Reading a minibinder's interface with IF-3, swap by swap

The target is bacterial translation initiation factor IF-3, which helps the small ribosomal subunit begin protein synthesis. The site spans strands, helices and loops, mixing many arginines and lysines with hydrophobic patches.

Target sequence: MKEKEQDLRINEEITAPQVRVIDENGEQMGVISLEKALKLAEEKELDLVEVAPTARPPVCKILNYGKFRYEKSKRDKDQKKKQHVIIVKEVRLRPKIGEHDFLYKMKHAREFLEAGNRLKVTVMFRGREMVYKEFGYKIINRVVEELSDISKVEKGPVSEGRHIVLFLTRK

Starting binder, 83 residues in four helices: MEEELDRIDEFGDRLMDIVQENEFRGKLSNEVVDQAFNAIEDYEEKFEKGEVDIADVALASYKYLSEYIFDEMNELLDEFLSQ

Modelled complex:
Amino acid sequence: MKEKEQDLRINEEITAPQVRVIDENGEQMGVISLEKALKLAEEKELDLVEVAPTARPPVCKILNYGKFRYEKSKRDKDQKKKQHVIIVKEVRLRPKIGEHDFLYKMKHAREFLEAGNRLKVTVMFRGREMVYKEFGYKIINRVVEELSDISKVEKGPVSEGRHIVLFLTRK
Amino acid sequence: MEEELDRIDEFGDRLMDIVQENEFRGKLSNEVVDQAFNAIEDYEEKFEKGEVDIADVALASYKYLSEYIFDEMNELLDEFLSQ
Repeated sequence: MKEKEQDLRINEEITAPQVRVIDENGEQMGVISLEKALKLAEEKELDLVEVAPTARPPVCKILNYGKFRYEKSKRDKDQKKKQHVIIVKEVRLRPKIGEHDFLYKMKHAREFLEAGNRLKVTVMFRGREMVYKEFGYKIINRVVEELSDISKVEKGPVSEGRHIVLFLTRK
Repeated sequence: MEEELDRIDEFGDRLMDIVQENEFRGKLSNEVVDQAFNAIEDYEEKFEKGEVDIADVALASYKYLSEYIFDEMNELLDEFLSQ
């Protein structure tokens, strides 16, 4: 059966009368007519690419599609070669994280610490979750307890905007 | 509206799963992911003020993430914005 490996529609292949456009710099240009979007891409000597065709209206991106596909493929290969470097690994949690997801992320956290990485733990709040900061500190305490057999607190927890951040290192 | 905020929250959950998995694999740097979520947080604030629509919020992270996880971002946005 088919997968999502098919090429996206570009330029004249796009049929929607109006499209939401993201320009070549990643800036949102809002909803405009297809004719105007095509003109904008042409003026920049780039392609108009329908990146989200079933969206209402469809979302299009202005970019050099051929170059993008090539660079994406090359970057994917380069990332697979990264190893042998001690880095900061980050685990991100929401205040209302479920038990199963929490334990899944703790498995990764443990693996990172055992490999010798610094572990950054970040609790991320969205707007209406800000009233629940106490919950965020409770989650942080659970993380410290869960990893206490192999880790020590290096820094934090500290509140940084909409986040609570903790750093752990291997004992 | 509460319904739209619930949709944004669900989008954020879906995005977090995709982004964190790619962060674990080293395909996304911590800095890129931070930029993406900071952009979403800024757009959520604008949405609450009536300055942008829900599609603008969903697309806020696109310029930071699409270079690295193009297909995954497009699929998420296509699904979310087709509703």

All structures and binding outcomes here are computed, and none has been checked by experiment. Swaps are always in the binder, and the partners they contact belong to the target. Each mutant is built on and compared with the running best, initially the starting binder.

Q: Is complex formation predicted to be favoured or disfavoured by Asp34Glu + Asp78Asn?

A: Disfavoured. In helix 2, the longer Glu34 loses the salt bridge to target Arg92. In helix 4, Asn78 still hydrogen-bonds to Thr54 but no longer to the Ala55 backbone. Either loss could be responsible.

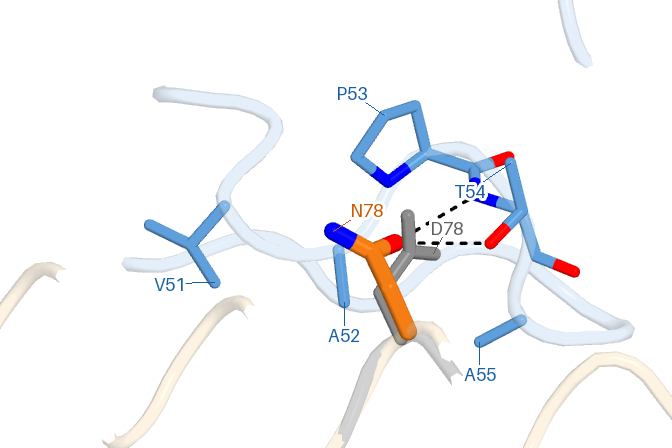
Asp78Asn beside target Pro53, Thr54 and Ala55, with the old side chain gray, the new one orange and target residues blue. Each close-up shows one of several predicted models, with close polar atoms joined by dashes; the text goes by what most predictions agree on, which may be fewer bonds.

Q: Is Glu41Met + Tyr62Trp positive, negative or null for predicted affinity?

A: Negative, most likely. Met41 in helix 2 still rests against target Arg162 but drops the hydrogen bond to His163, and binder Glu44 loses its Arg162 salt bridge. Trp62 in helix 3 adds Val51 to its contacts with Ile22 and Lys61, without a net benefit.

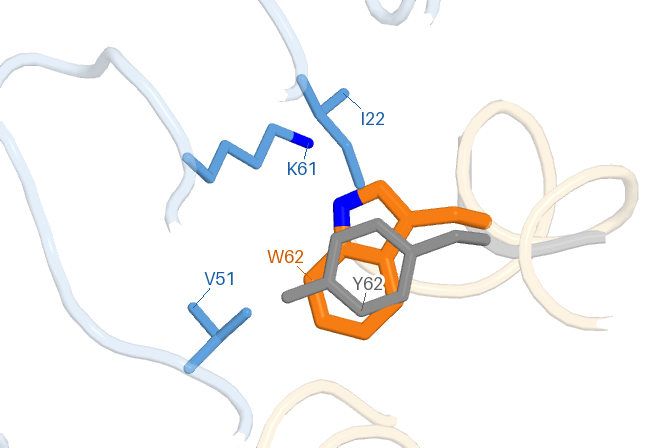
Tyr62Trp with target Ile22, Val51 and Lys61.

Q: Does Gln20Met + Leu81Met impair predicted binding?

A: Yes, severely, and no reliable bound arrangement emerges. Gln20 in helix 1 had hydrogen-bonded to the backbone of target Glu90 and Arg92, which methionine's side chain cannot reproduce. Leu81 in helix 4 had nestled against Ala55. The blame cannot be divided.

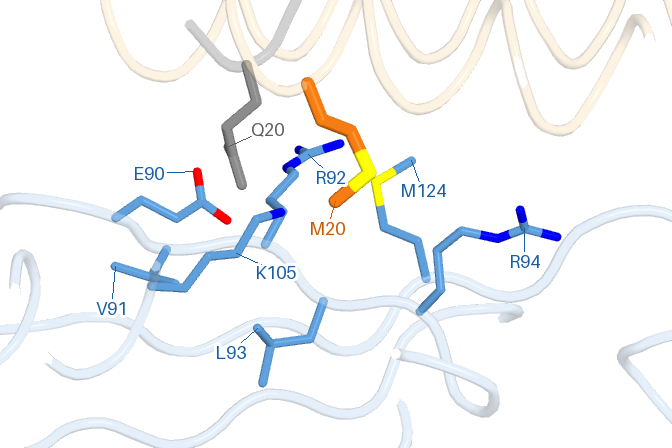
Gln20Met with target Glu90, Val91 and Arg92.

Q: Is Leu5Glu + Gly12Lys a predicted gain, loss or neutral change for binding?

A: A loss. Both sit in helix 1. Leu5 only grazed target Arg128, and Glu5 finds no lasting partner. Lys12 gives up glycine's backbone hydrogen bond to Arg126 and brings positive charge near Arg162, a plausible source of repulsion.

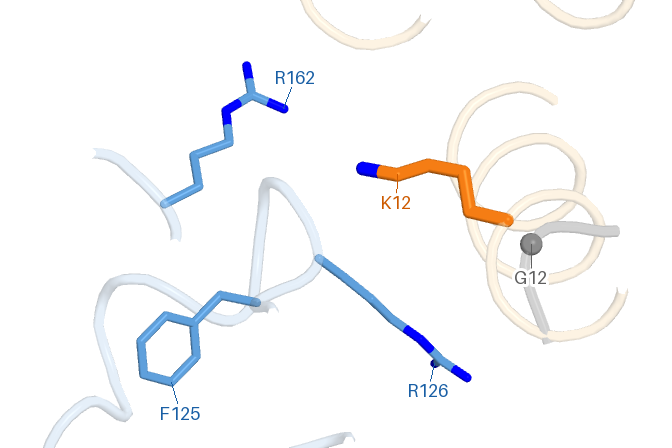
Gly12Lys with target Phe125, Arg126 and Arg162.

Q: Does the prediction favour or disfavour the complex with Gln20Asp + Glu41Asp?

A: It disfavours it. Asp20 forms a salt bridge with target Lys105, and Asp41 with Arg162. However, their hydrogen bonds to the Glu90 and Arg92 backbone and to His163 vanish, as does binder Glu44's salt bridge. New charge pairs apparently need not repay what they displace.

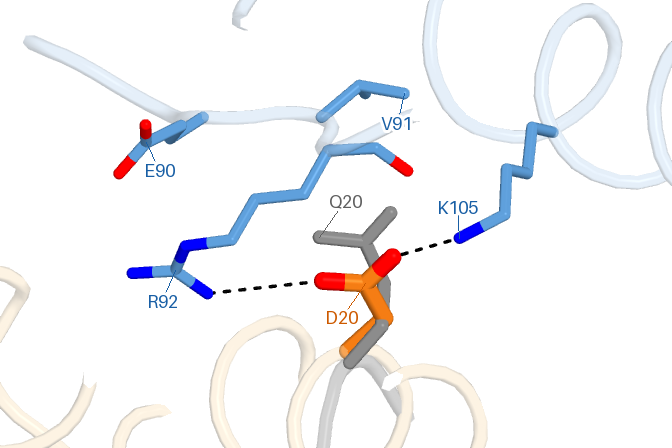
Gln20Asp with target Glu90, Arg92 and Lys105.

Q: How does Glu23Lys + Phe24His rate for predicted affinity?

A: Positive, most likely, and both swaps enter the running best. In the loop after helix 1, Glu23 had paired with target Arg92 but sat near the like-charged Glu90. Lys23 instead hydrogen-bonds to the Val88 backbone. His24 abandons phenylalanine's packing against Val91, His108 and Phe112.

The binder also shifts: its Leu5 now meets Arg126, its Asp9 lies against Arg94, and its Asp13 loses salt bridges to both. The new placement may explain the improvement, but neither swap can be credited alone.

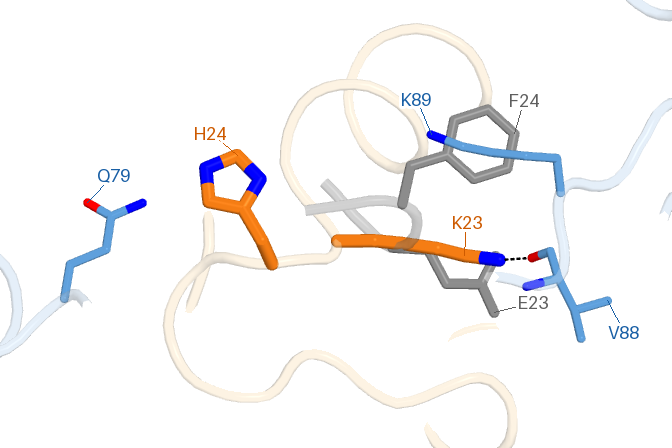
Glu23Lys + Phe24His with target Gln79, Val88 and Lys89, the old binder laid onto the new pose.

Q: Is Arg25Lys + Glu41Thr expected to impair binding?

A: Yes. In the loop, Lys25 only brushes target Gln79, where arginine had packed. In the shifted pose, Glu41 forms salt bridges with both Arg92 and Arg162. Short, uncharged Thr41 keeps the His163 hydrogen bond but neither bridge, which may be the larger cost.

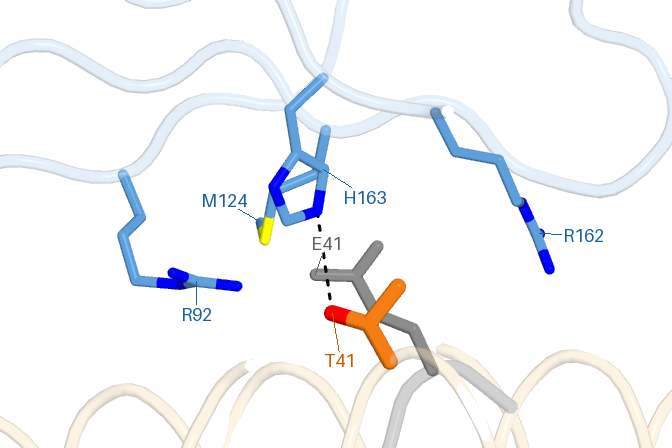
Glu41Thr with target Arg92, Arg162 and His163.

Q: Which label fits the predicted binding of Asp9Gln + Leu59Phe: gain, loss or neutral?

A: Loss. Gln9 in helix 1 trades salt bridges with target Arg94 and Arg126 for a hydrogen bond to Arg94. Phe59 in helix 3 keeps Val59 and reaches Ile22 and Gln28, but leaves Arg20. Lost charge pairing is a plausible cause, though the bulkier ring may contribute.

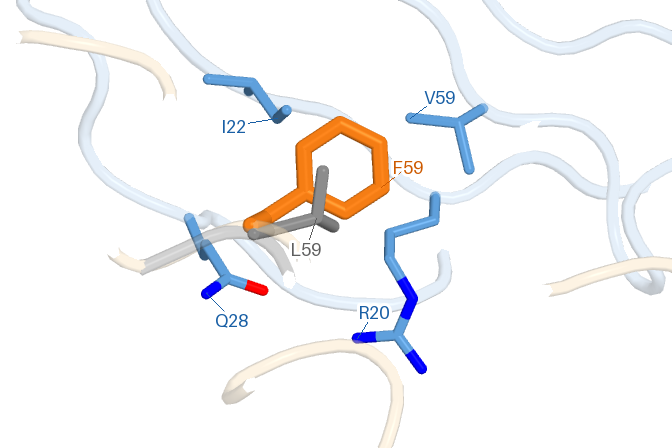
Leu59Phe with target Arg20, Ile22, Gln28 and Val59.

Q: Is the modelled complex favoured or disfavoured by Asp42Arg + Glu75Pro?

A: Neither; it fares about the same, and the running best stays. Position 75 in helix 4 has no stable target contact either way. Arg42 in helix 2 loses its hold on target Arg162, as does binder Glu41. The contacts do not explain why this is tolerated.

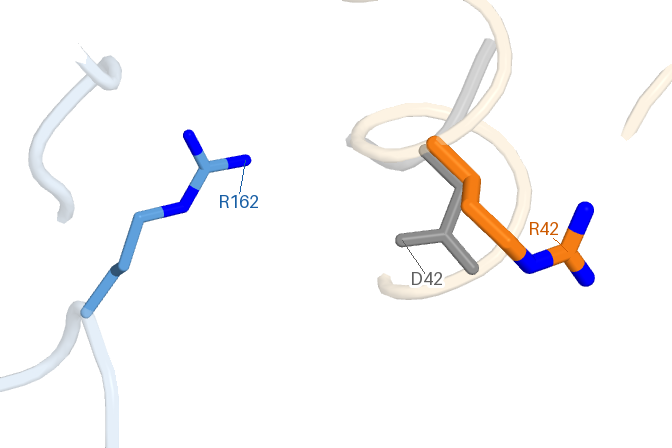
Asp42Arg with target Arg162.

Q: Is Tyr62Phe positive, negative or null for computed affinity?

A: Null, most likely, so tyrosine stays. Phenylalanine lies against target Ile22 and Lys61 just as tyrosine does. The ring seems to do the work, with the hydroxyl dispensable.

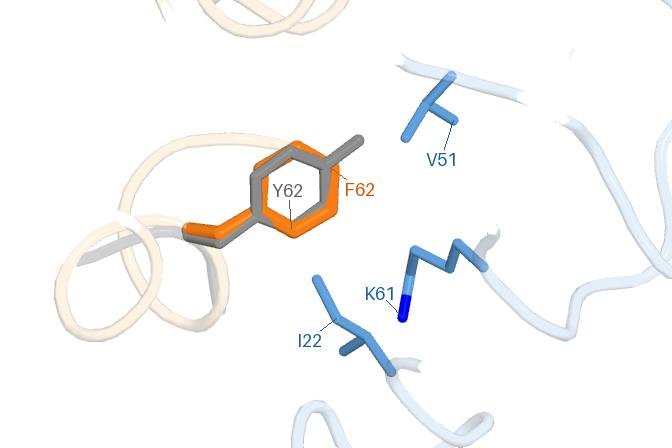
Tyr62Phe with target Ile22, Val51 and Lys61.

Q: Does Glu41Asp + Asp78Asn impair modelled binding?

A: Yes. The shorter Asp41 keeps target Arg92 and His163 but loses Arg162. Asn78 again misses the Ala55 backbone and now also leaves Pro53. Both swaps have appeared in earlier setbacks, but never alone, so their shares remain uncertain.

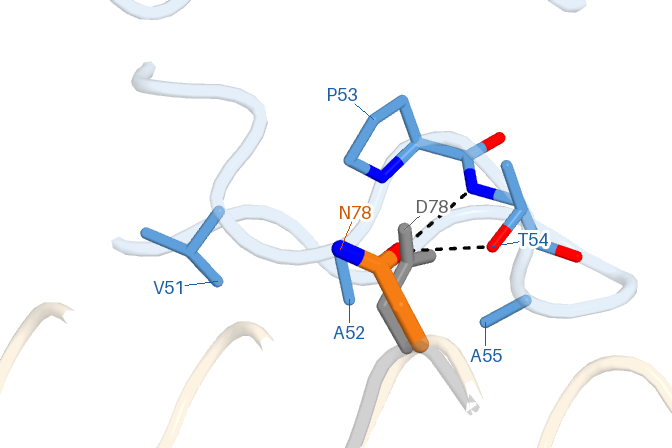
Asp78Asn with target Ala52, Pro53, Thr54 and Ala55.

Q: For predicted binding, is Glu44Arg a gain, a loss or neutral?

A: A loss. Glu44 in helix 2 now pairs with target Arg94 and Arg126. Arginine removes both bridges and sets like charge beside Arg126, while binder Leu5 loses Arg126 and Asp9 its Arg94 bridge. This single swap suggests that the arginine pair wants an acidic partner.

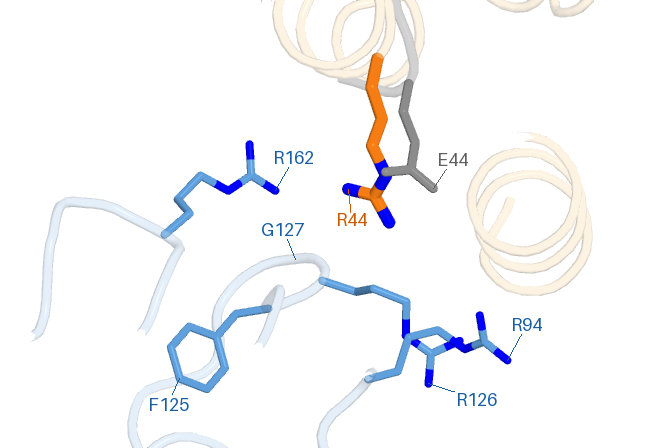
Glu44Arg with target Arg94 and Arg126.

Q: Is complex formation expected to be favoured or disfavoured by Gln20Asn?

A: Favoured, and Asn20 joins the running best. Like glutamine in the shifted pose, it packs against target Lys89 and Phe112, hydrogen-bonds to the Glu90 backbone, and uses its own backbone to bond with Lys89. The shorter amide may fit more comfortably, but the unchanged contacts cannot confirm that.

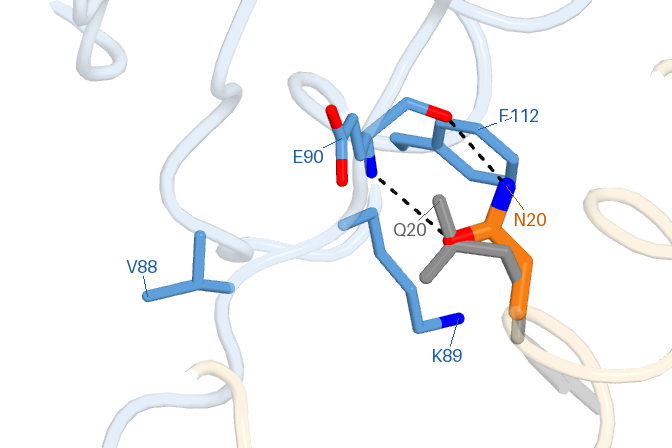
Gln20Asn with target Lys89, Glu90 and Phe112.

Q: Does Glu41Arg rate as positive, negative or null for predicted affinity?

A: Strongly negative, most likely. Arg41 retains the hydrogen bond to target His163, but both salt bridges disappear and its positive charge sits beside Arg162. Binder Glu44 also loses its Arg94 bridge. Charge probably matters here, and the earlier mutants carrying aspartate hint that reach does too.

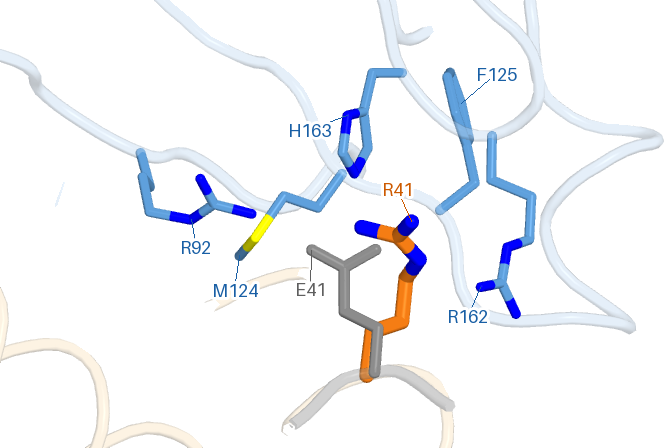
Glu41Arg with target Arg92, Arg162 and His163.

Q: Is binding predicted to be impaired by Phe70Tyr?

A: Yes. Phe70 in helix 4 fits against target Leu8, Val51 and Phe68, and tyrosine loses Leu8. The added hydroxyl probably suits this greasy patch poorly, unlike at binder position 62, where either ring serves.

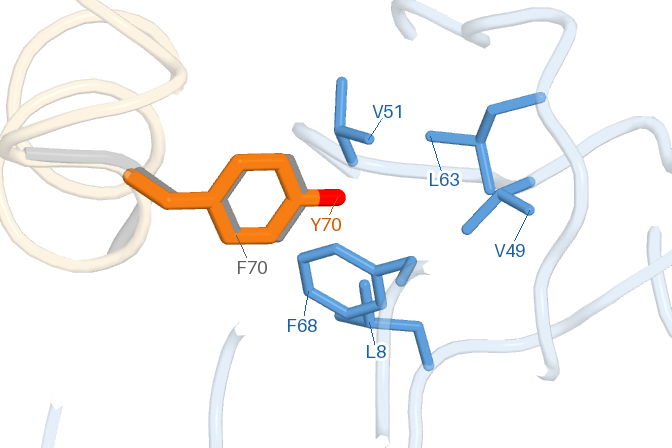
Phe70Tyr with target Leu8, Val51 and Phe68.

Q: Is Asn20Lys a gain, a loss or neutral for modelled binding?

A: A large loss. Lys20 keeps the hydrogen bond to the target's Glu90 backbone but leaves Lys89 and Phe112. The binder shifts, and its Lys23 loses Ile87 and Val88. A long, positive side chain seems ill suited to a spot beside Lys89 that favours a compact, neutral amide.

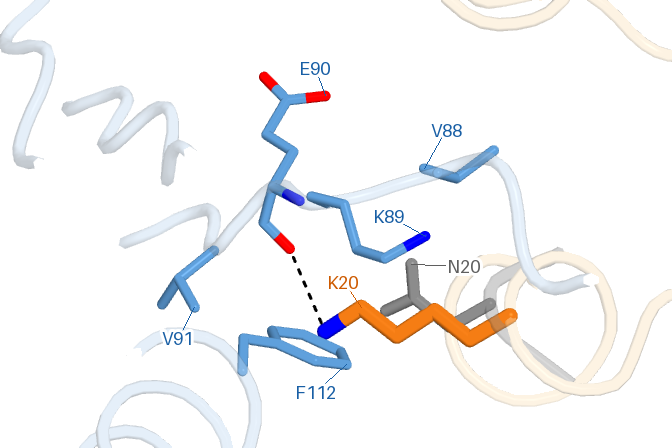
Asn20Lys with target Lys89, Glu90 and Phe112.

The best design overall carries Gln20Asn + Glu23Lys + Phe24His. Its interface is modelled with confidence, and its predicted binding is far better than the starting binder's.

Final sequence: MEEELDRIDEFGDRLMDIVNENKHRGKLSNEVVDQAFNAIEDYEEKFEKGEVDIADVALASYKYLSEYIFDEMNELLDEFLSQ

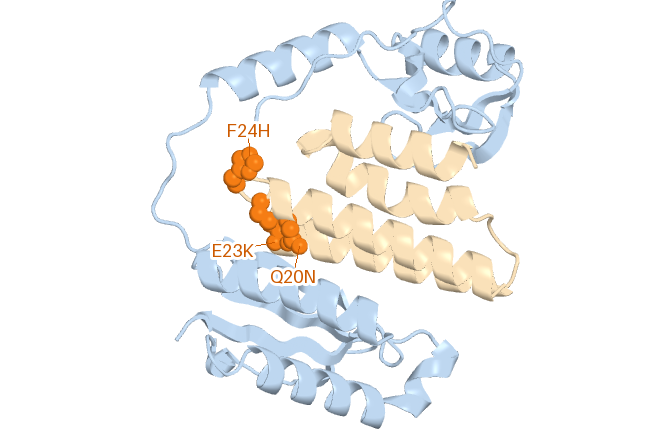
The final complex, with the target pale blue, the binder pale orange and side chains that differ from the start as orange spheres.

The predictions favour acidic side chains facing the target's arginines: binder Glu41 between Arg92 and Arg162, Glu44 at Arg94 and Arg126, and probably Asp9 beside that same pair. Along the target strand from Ile87 to Glu90, they favour the small amide of Asn20 and the backbone hydrogen bond of Lys23, whose benefit is seen only together with His24.

Elsewhere, they favour plain phenylalanine at binder position 70 against target Leu8, Val51 and Phe68, and accept tyrosine or phenylalanine at 62 against Ile22 and Lys61. With less certainty, they support keeping binder Asp78 at the Thr54 loop and Leu59 against Arg20 and Val59.

They argue against positive charge at binder positions 20, 41 and 44, although a mutant with arginine at 42 is tolerated. They also discourage a hydroxyl at 70, and trading established hydrogen bonds for new contacts merely because those look attractive.